# Antibody variants against ribosomal protein uL29

A phenylalanine on a helix of the target stood out at this site, with several heavy-chain side chains of the starting antibody gathered around its ring. The target was large ribosomal subunit protein uL29 from Planctomycetia, and the binder was an antibody Fv. All structures and binding effects described here were inferred by computation, and none was measured.

Target sequence: MKAAELREMSDEQLGLTLEDTCKILFRMRIQAQSEPSNAAAEMKRQRRLIARIKSVRREREIAAKAAAAS

Starting Fv: VH: QVQLQQSGPRLVRPSQTLSLTCAISGDSISKEFIFWSWIRQSPSRGLEWLGRTIYHQRVVNDYAVSVKSRITVNPDTSRNQFTLQLNSVTPEDTALYYCARDLMKLETFSFIFDYWGQGTLVTVSS VL: QSALTQPASVSGSPGQSITISCTGTSSVDLGDVDVSWYQQHPDKAPKVLLYENSKRASGVSSRFSGSKSGNTASLTISGLQAEDQADYHCSSELNISTQVFGGGTKLTVL

Predicted structure:
């Protein structure tokens, strides 16, 4: 999922997506630990998605603080 | 109330293996979204995270790059504890070693070291 | 050295406010991750003060506050008291699975 697609989500949608992605990644690590497979690539993709969601939320926090200060 | 009690030898010779144990009371080592970490502290490097384990159906470990080739962290669910093994130690591994609970917050994907052991000063010396 | 940069020492007088900074290095961008802060008195283990940049841990005085702007996180202690004399450490994730600490800041209350 690209950053542009994430930026179209509401704050609520981003929060739910982040929580769901974290649960998915955690469970994938538990289940895939014993098998060298495409699971490693998929887990890396989930970690990148988490990082992108956090980055978009950070951008919104900065914008909201700047707006409140004005 | 969660408590972490550390044990293990305080003097280790160079090239040997440093082994420490962290016993957990008031919590379970096999909970979802709770990791268990080892952290050390020295005057030259400050606090240094070494690695963590989680056991929920399976063992998952993450290790710091600086020690990845020498470190093993093992959970022991029957004793509700986890161990640190650091192989091939040198005097640079002399430090105060802590275990800590590493709580993962789902809503923000943030990690908090909210409970710490009492610390074990390990000296690596001939 | 440390992946996060903190001043080695900071001092203040009782009643004043002080701020301790925590800045990401070229390998760590704090804008993308949350920062936690730990207080450590001599001969004691660290104790969590703040997490998620600004949230206080249970039992932590409102005199402790935090913020993050760009690549710099800040811990502010208002109404400085003698008991605040301690070491202060920031931490964050480097790459989701790796945790890092700053070099630590010694706060002296004069």
């Amino acid at each position: 999922m690209k950053a542009a697609e994430l930026r179209e989500m509401s704050d609520e949608q981003l929060g739910l997506t982040l929580e769901d992605t974290c649960k998915i990644l955690f469970r994938m690590r538990i289940q895939a630990q014993s098998e060298p497979s495409n699971a490693a690539a998929e887990m890396k993709r989930q970690r990148r998605l988490i990082a992108r969601i956090k980055s978009v939320r950070r951008e919104r926090e900065i914008a909201a603080k700047a707006a409140a200060a004005s | 109330q969660v408590q972490l009690q550390q044990s293990g030898p305080r003097l280790v010779r160079p090239s040997q293996t440093l082994s420490l144990t962290c016993a957990i009371s008031g919590d379970s080592i096999s909970k979802e979204f709770i990791f268990w970490s080892w952290i050390r502290q020295s005057p030259s490097r400050g606090l240094e995270w070494l690695g963590r384990t989680i056991y929920h159906q399976r063992v998952v470990n993450d290790y710091a790059v600086s020690v990845k080739s020498r470190i093993t962290v093992n959970p022991d669910t029957s004793r509700n504890q986890f161990t640190l093994q650091l192989n091939s130690v040198t005097p640079e591994d002399t430090a105060l070693y802590y275990c800590a609970r590493d709580l993962m917050k789902l809503e923000t994907f943030s990690f908090i070291f909210d409970y710490w052991g009492q610390g074990t000063l390990v000296t690596v010396s001939s | 050295q440390s992946a996060l940069t903190q001043p080695a020492s900071v001092s203040g007088s009782p009643g004043q406010s002080i701020t301790i900074s925590c800045t990401g290095t070229s390998s760590v961008d704090l804008g993308d991750v949350d920062v936690s802060w730990y207080q450590q008195h001599p001969d004691k283990a660290p104790k969590v003060l703040l997490y998620e940049n600004s949230k206080r841990a249970s039992g932590v005085s409102s005199r402790f506050s935090g913020s993050k702007s760009g690549n710099t996180a800040s811990l502010t202690i208002s109404g400085l008291q003698a008991e605040d004399q301690a070491d202060y450490h920031c931490s964050s994730e480097l790459n989701i699975s790796t945790q890092v600490f700053g070099g630590g800041t010694k706060l002296t209350v004069l």

Residues are numbered sequentially along each chain, without an antibody numbering scheme. Each variant was made from the best design so far, called the template, and compared with it.

1. Heavy-chain F35S and Q57Y with light-chain G31A scored level with the template, which was kept. In CDR-H1, F35 had only grazed target F26, and serine made no lasting contact. Position 57 in CDR-H2 stayed off the target, while the new methyl of A31 in CDR-L1 brushed target A51. Heavy-chain D62 gained a hydrogen bond to target Q33 as heavy-chain N61 lost its backbone bond to target R29, so small gains and losses may have cancelled.

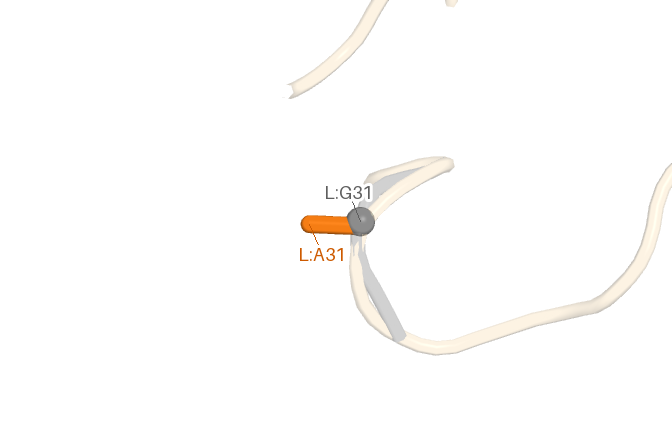
Light-chain G31A, with the old binder laid onto the new pose, the old residue gray and the new one orange; target residues, blue in close-ups, were too distant to draw. Here and below, any dashes link polar atoms that lie close in one sampled model; the text counts only contacts that most of the models share.

2. Light-chain D32H had an essentially neutral predicted effect and was not carried forward. Neither aspartate nor histidine at this CDR-L1 position held a contact with the target, which probably explained why removing the negative charge mattered so little.

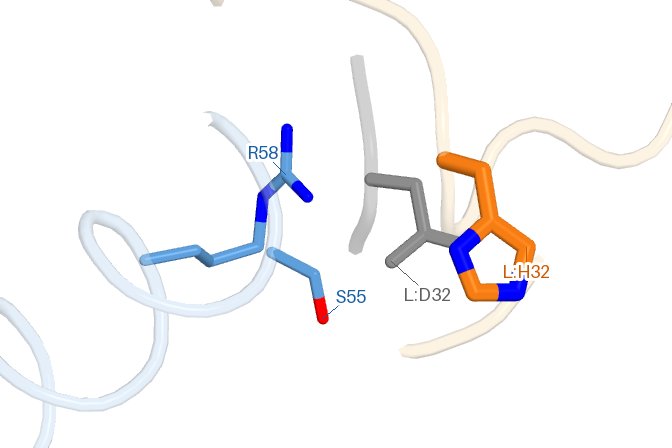
Light-chain D32H with target S55 and R58.

3. Heavy-chain R58S and N61D with light-chain S97E matched the template in silico and did not replace it. In CDR-H2, R58 had hydrogen-bonded to the backbone of target I30, a residue the short serine scarcely reached. D61 preserved the backbone bond to target R29, as a main-chain contact often can. In CDR-L3, E97 came lightly against target R29 and M43 but formed no salt bridge.

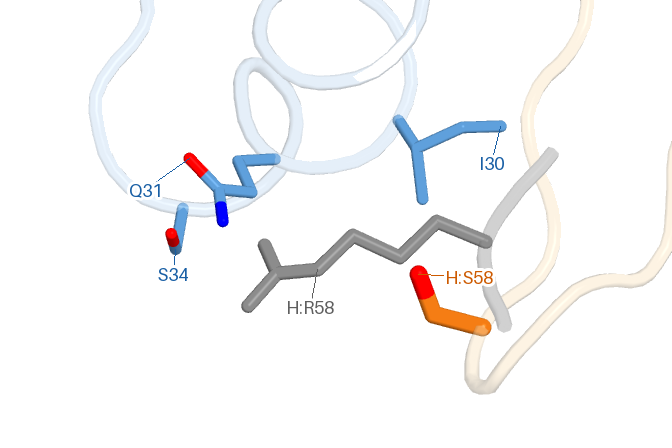
Heavy-chain R58S with target I30, Q31 and S34.

4. Heavy-chain V59Y and E107I with light-chain D32A gave a poorer predicted binder, which was dropped. Of the original residues, only E107 in CDR-H3 had met the target, and only faintly, at L18. The variant could not be placed reliably, and those sparse earlier contacts did not explain the loss.

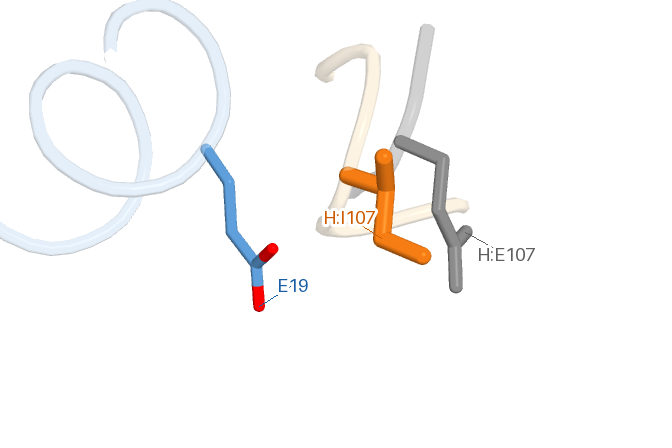
Heavy-chain E107I with target E19.

5. Heavy-chain E32I, L106Q and F109D together scored below the template and were set aside. In CDR-H3, L106 had rested against target K23, and F109 against target C22 and I50; E32 in CDR-H1 had no stable partner. No dependable binding geometry emerged for the variant. Making two nonpolar contact residues polar was a plausible cause, although the swaps were not separated.

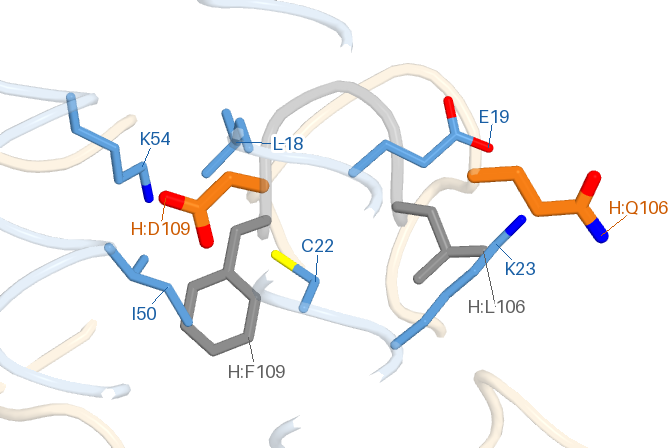
Heavy-chain F109D and L106Q, laid onto the template's pose, with target L18, E19, C22, K23, I50 and K54.

6. Heavy-chain E32M, H56M and F109D were far inferior by the score, so the template stood. H56 in CDR-H2 had lain against target F26, but the new contacts could not be read from the uncertain model. As in variant 5, aspartate replaced a ring that had faced target C22 and I50, and burying a charge on such a surface is generally costly. That made F109D a suspect, though both variants also removed heavy-chain E32.

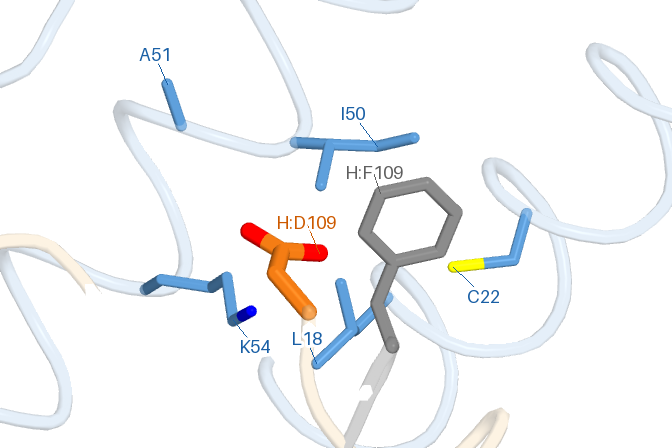
Heavy-chain F109D, laid onto the template's pose, with target L18, C22, I50, A51 and K54.

7. Heavy-chain L106G underperformed in silico and was discarded. Leucine had leaned on target K23, whose long hydrocarbon stem offers nonpolar surface despite its charged tip. With glycine, the Fv had no well-defined placement. The single swap suggested that CDR-H3 needed a side chain here, for packing or to limit the loop's flexibility.

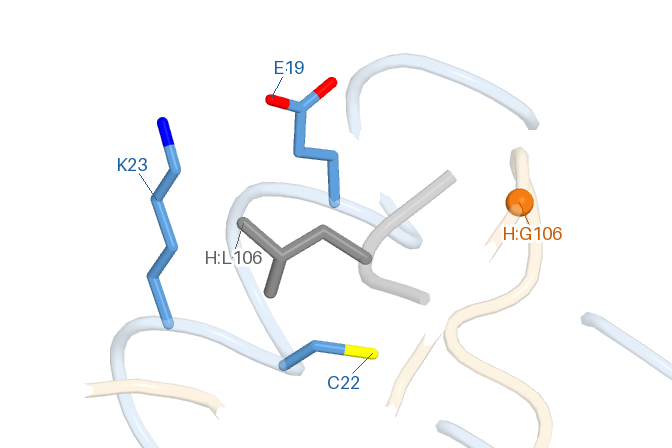
Heavy-chain L106G, laid onto the template's pose, with target E19, C22 and K23.

8. Heavy-chain L106I scored above the template and took its place. Where leucine had engaged target K23 alone, isoleucine fitted against both C22 and K23. It has the same size and nonpolar character but branches nearer the backbone, a shape that apparently suited this turn of helix. The gain came even though heavy-chain H56 lost its packing with target F26 and heavy-chain N61 its backbone bond to target R29.

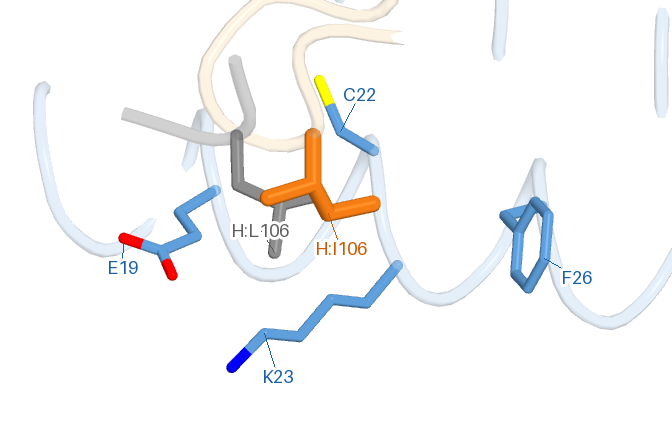
Heavy-chain L106I with target E19, C22, K23 and F26.

9. Heavy-chain T108S was on a par with the new template by the score, and threonine was retained. Serine kept this CDR-H3 position's backbone hydrogen bond to target K54 but, lacking the methyl group, no longer nestled against that lysine. Elsewhere, heavy-chain E32 gained a salt bridge to target R27, heavy-chain R58 gained contact with target S34, and heavy-chain R52 no longer crowded the like charge of target R29. These shifts brought no clear net benefit.

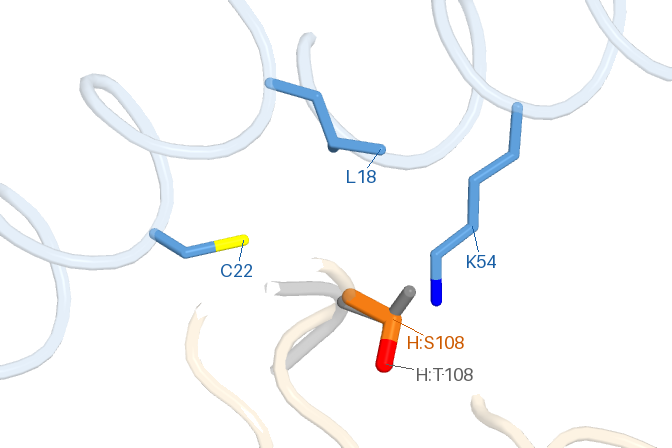
Heavy-chain T108S with target L18, C22 and K54.

10. For light-chain D34Y, E93D and S97Y, the predicted effect was strongly negative, and none was kept. D34 in CDR-L1 had formed a salt bridge with target K54. In CDR-L3, E93 had formed another with target R47, and S97 had sat against target R29. The variant yielded no trustworthy complex. Removing one acid, shortening the other and adding a bulky ring could each have spoiled the match to this basic patch.

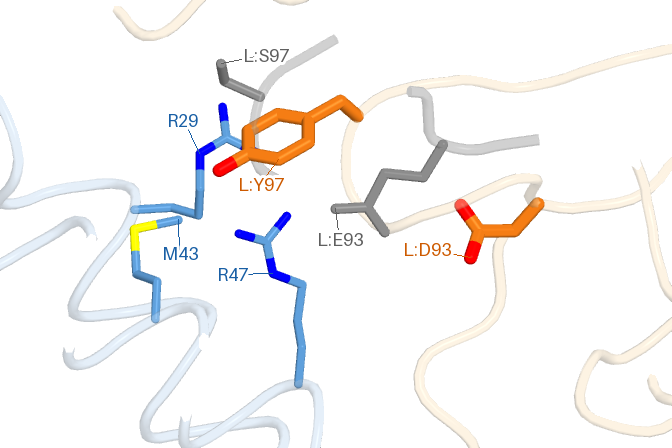
Light-chain S97Y and E93D with target R29, M43 and R47.

11. Heavy-chain R58I and E107M with light-chain I96W made a much poorer predicted binder, leaving the template unchanged. R58 had bonded to the backbone of target I30, E107 had skimmed target L18, E19 and C22, and I96 in CDR-L3 had been seated against target R29 and M43. The new binding mode was unresolved. Tryptophan may have been too large for that seat, but the isoleucine side chain also could not supply arginine's hydrogen bond, and heavy-chain E107 became nonpolar, as in variant 4.

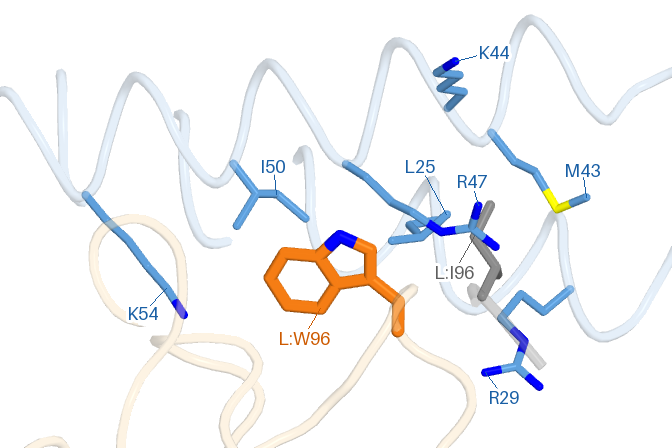
Light-chain I96W with target L25, R29, M43, K44, R47, I50 and K54.

12. Heavy-chain F33Y and M104L with light-chain D29N outperformed the template by a wide margin in silico, and all three were carried forward. Position 33 in CDR-H1 and position 104 in CDR-H3 pressed against target F26 both before and after, while position 29 in CDR-L1 stayed off the target. Tyrosine keeps the aromatic ring and adds a hydroxyl, and leucine is less flexible than methionine, so the fit around F26 may have improved. The contacts did not account for so large a gain, however: heavy-chain E32 and F109 lost packing with target F26 and I50, respectively, and heavy-chain E107 came near the like charge of target E19. No single swap could be credited.

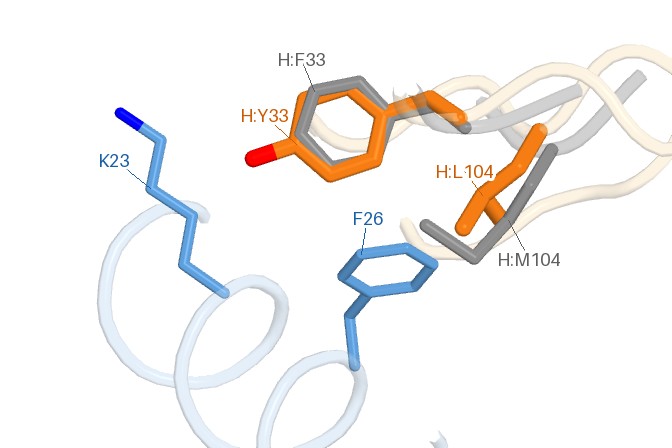
Heavy-chain F33Y and M104L with target K23 and F26.

13. Heavy-chain F35G and R58T with light-chain N95S were inferior by the score and were not adopted. In this template F35 lay against target F26, a contact that glycine gave up, although heavy-chain H56 returned to the ring. R58 had covered target I30 and hydrogen-bonded to its backbone and to target S34, whereas threonine merely grazed I30. Heavy-chain V60 also lost its packing with target Q33, while position 95 in CDR-L3 still brushed target R47. Serines at heavy-chain 35 and 58 had been tolerated in variants 1 and 3, so these positions may have mattered more once their contacts had grown.

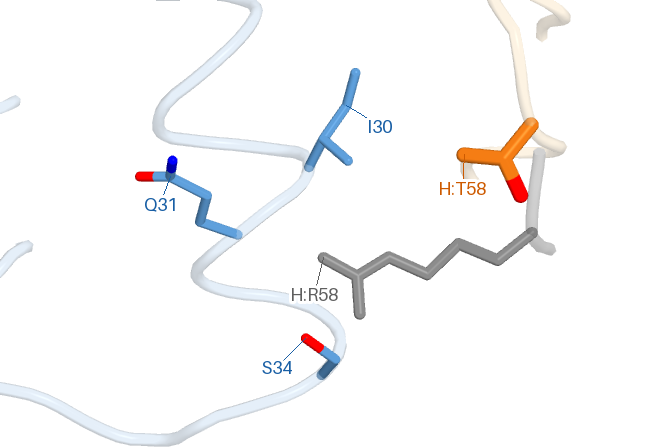
Heavy-chain R58T with target I30, Q31 and S34.

14. Heavy-chain F109L had a negative predicted effect, so phenylalanine stayed. Its ring had spanned target C22, L25 and F26, but leucine reached only C22 and L25. Heavy-chain I54 also came away from F26, while heavy-chain E107 settled against target E19. Nonpolar character alone seemed insufficient here, and the broader ring probably helped enclose F26.

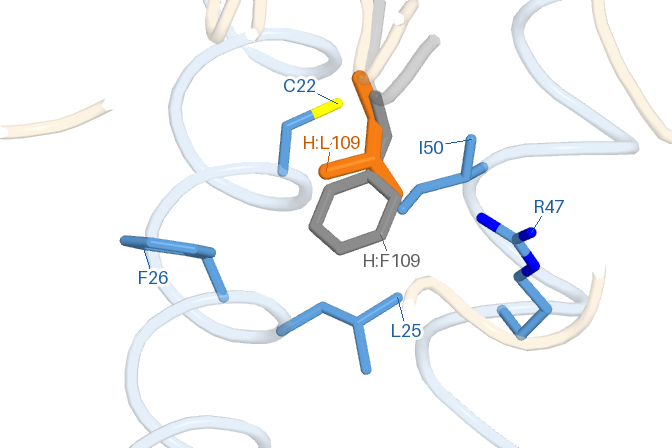
Heavy-chain F109L with target C22, L25, F26, R47 and I50.

15. Heavy-chain N61T scored about even with the template and was left out. Both residues made a backbone hydrogen bond to target Q33. Together with variant 3, this suggested that the position accepted several small polar side chains.

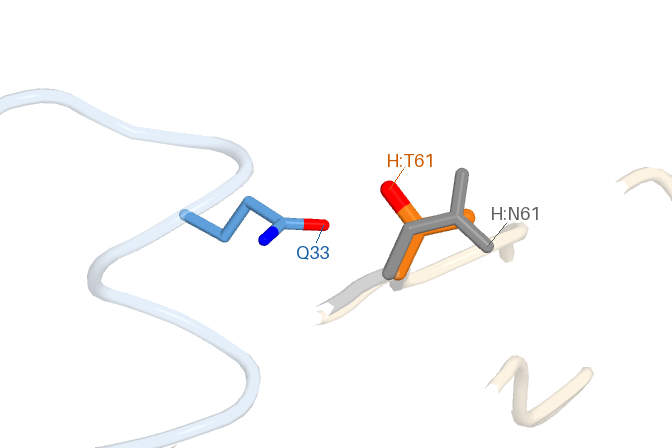
Heavy-chain N61T with target Q33.

The best design overall was variant 12, which carried heavy-chain F33Y, M104L and L106I and light-chain D29N. It was a far better predicted binder than the starting Fv, and its interface was modelled with confidence.

Final Fv: VH: QVQLQQSGPRLVRPSQTLSLTCAISGDSISKEYIFWSWIRQSPSRGLEWLGRTIYHQRVVNDYAVSVKSRITVNPDTSRNQFTLQLNSVTPEDTALYYCARDLLKIETFSFIFDYWGQGTLVTVSS VL: QSALTQPASVSGSPGQSITISCTGTSSVNLGDVDVSWYQQHPDKAPKVLLYENSKRASGVSSRFSGSKSGNTASLTISGLQAEDQADYHCSSELNISTQVFGGGTKLTVL

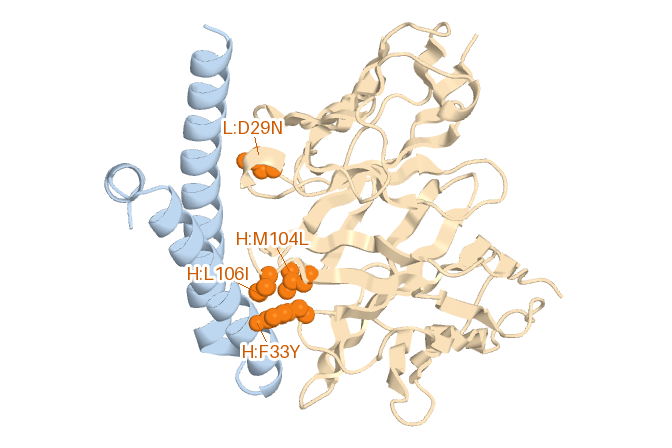
The final complex, with the target pale blue, the binder pale orange and the side chains that differ from the start as orange spheres.

The predictions favored an aromatic and aliphatic enclosure for target F26, built from heavy-chain Y33, F35, I54, L104 and F109. Single swaps gave the clearest preferences: phenylalanine over leucine at heavy-chain 109, and isoleucine over leucine or glycine at heavy-chain 106, facing target C22 and K23. Medium-sized nonpolar residues extended the modelled interface, with heavy-chain V60 on target I30 and Q33, and light-chain I96 among target L25, R29, M43 and R47.

Around that core, the favored design met basic residues with acids, pairing heavy-chain framework D62 with target R29 and light-chain D34 with target K54. The long heavy-chain R58 supplied hydrogen bonds to target I30 and S34, while heavy-chain 61 and 108 made backbone bonds and tolerated small polar alternatives. The predictions argued against shrinking heavy-chain 106 or 109. Less certainly, because the swaps came in groups, they also argued against a charge at heavy-chain 109, a nonpolar residue at heavy-chain 107, disturbing the acids at light-chain 34 and 93, and large rings at light-chain 96 or 97.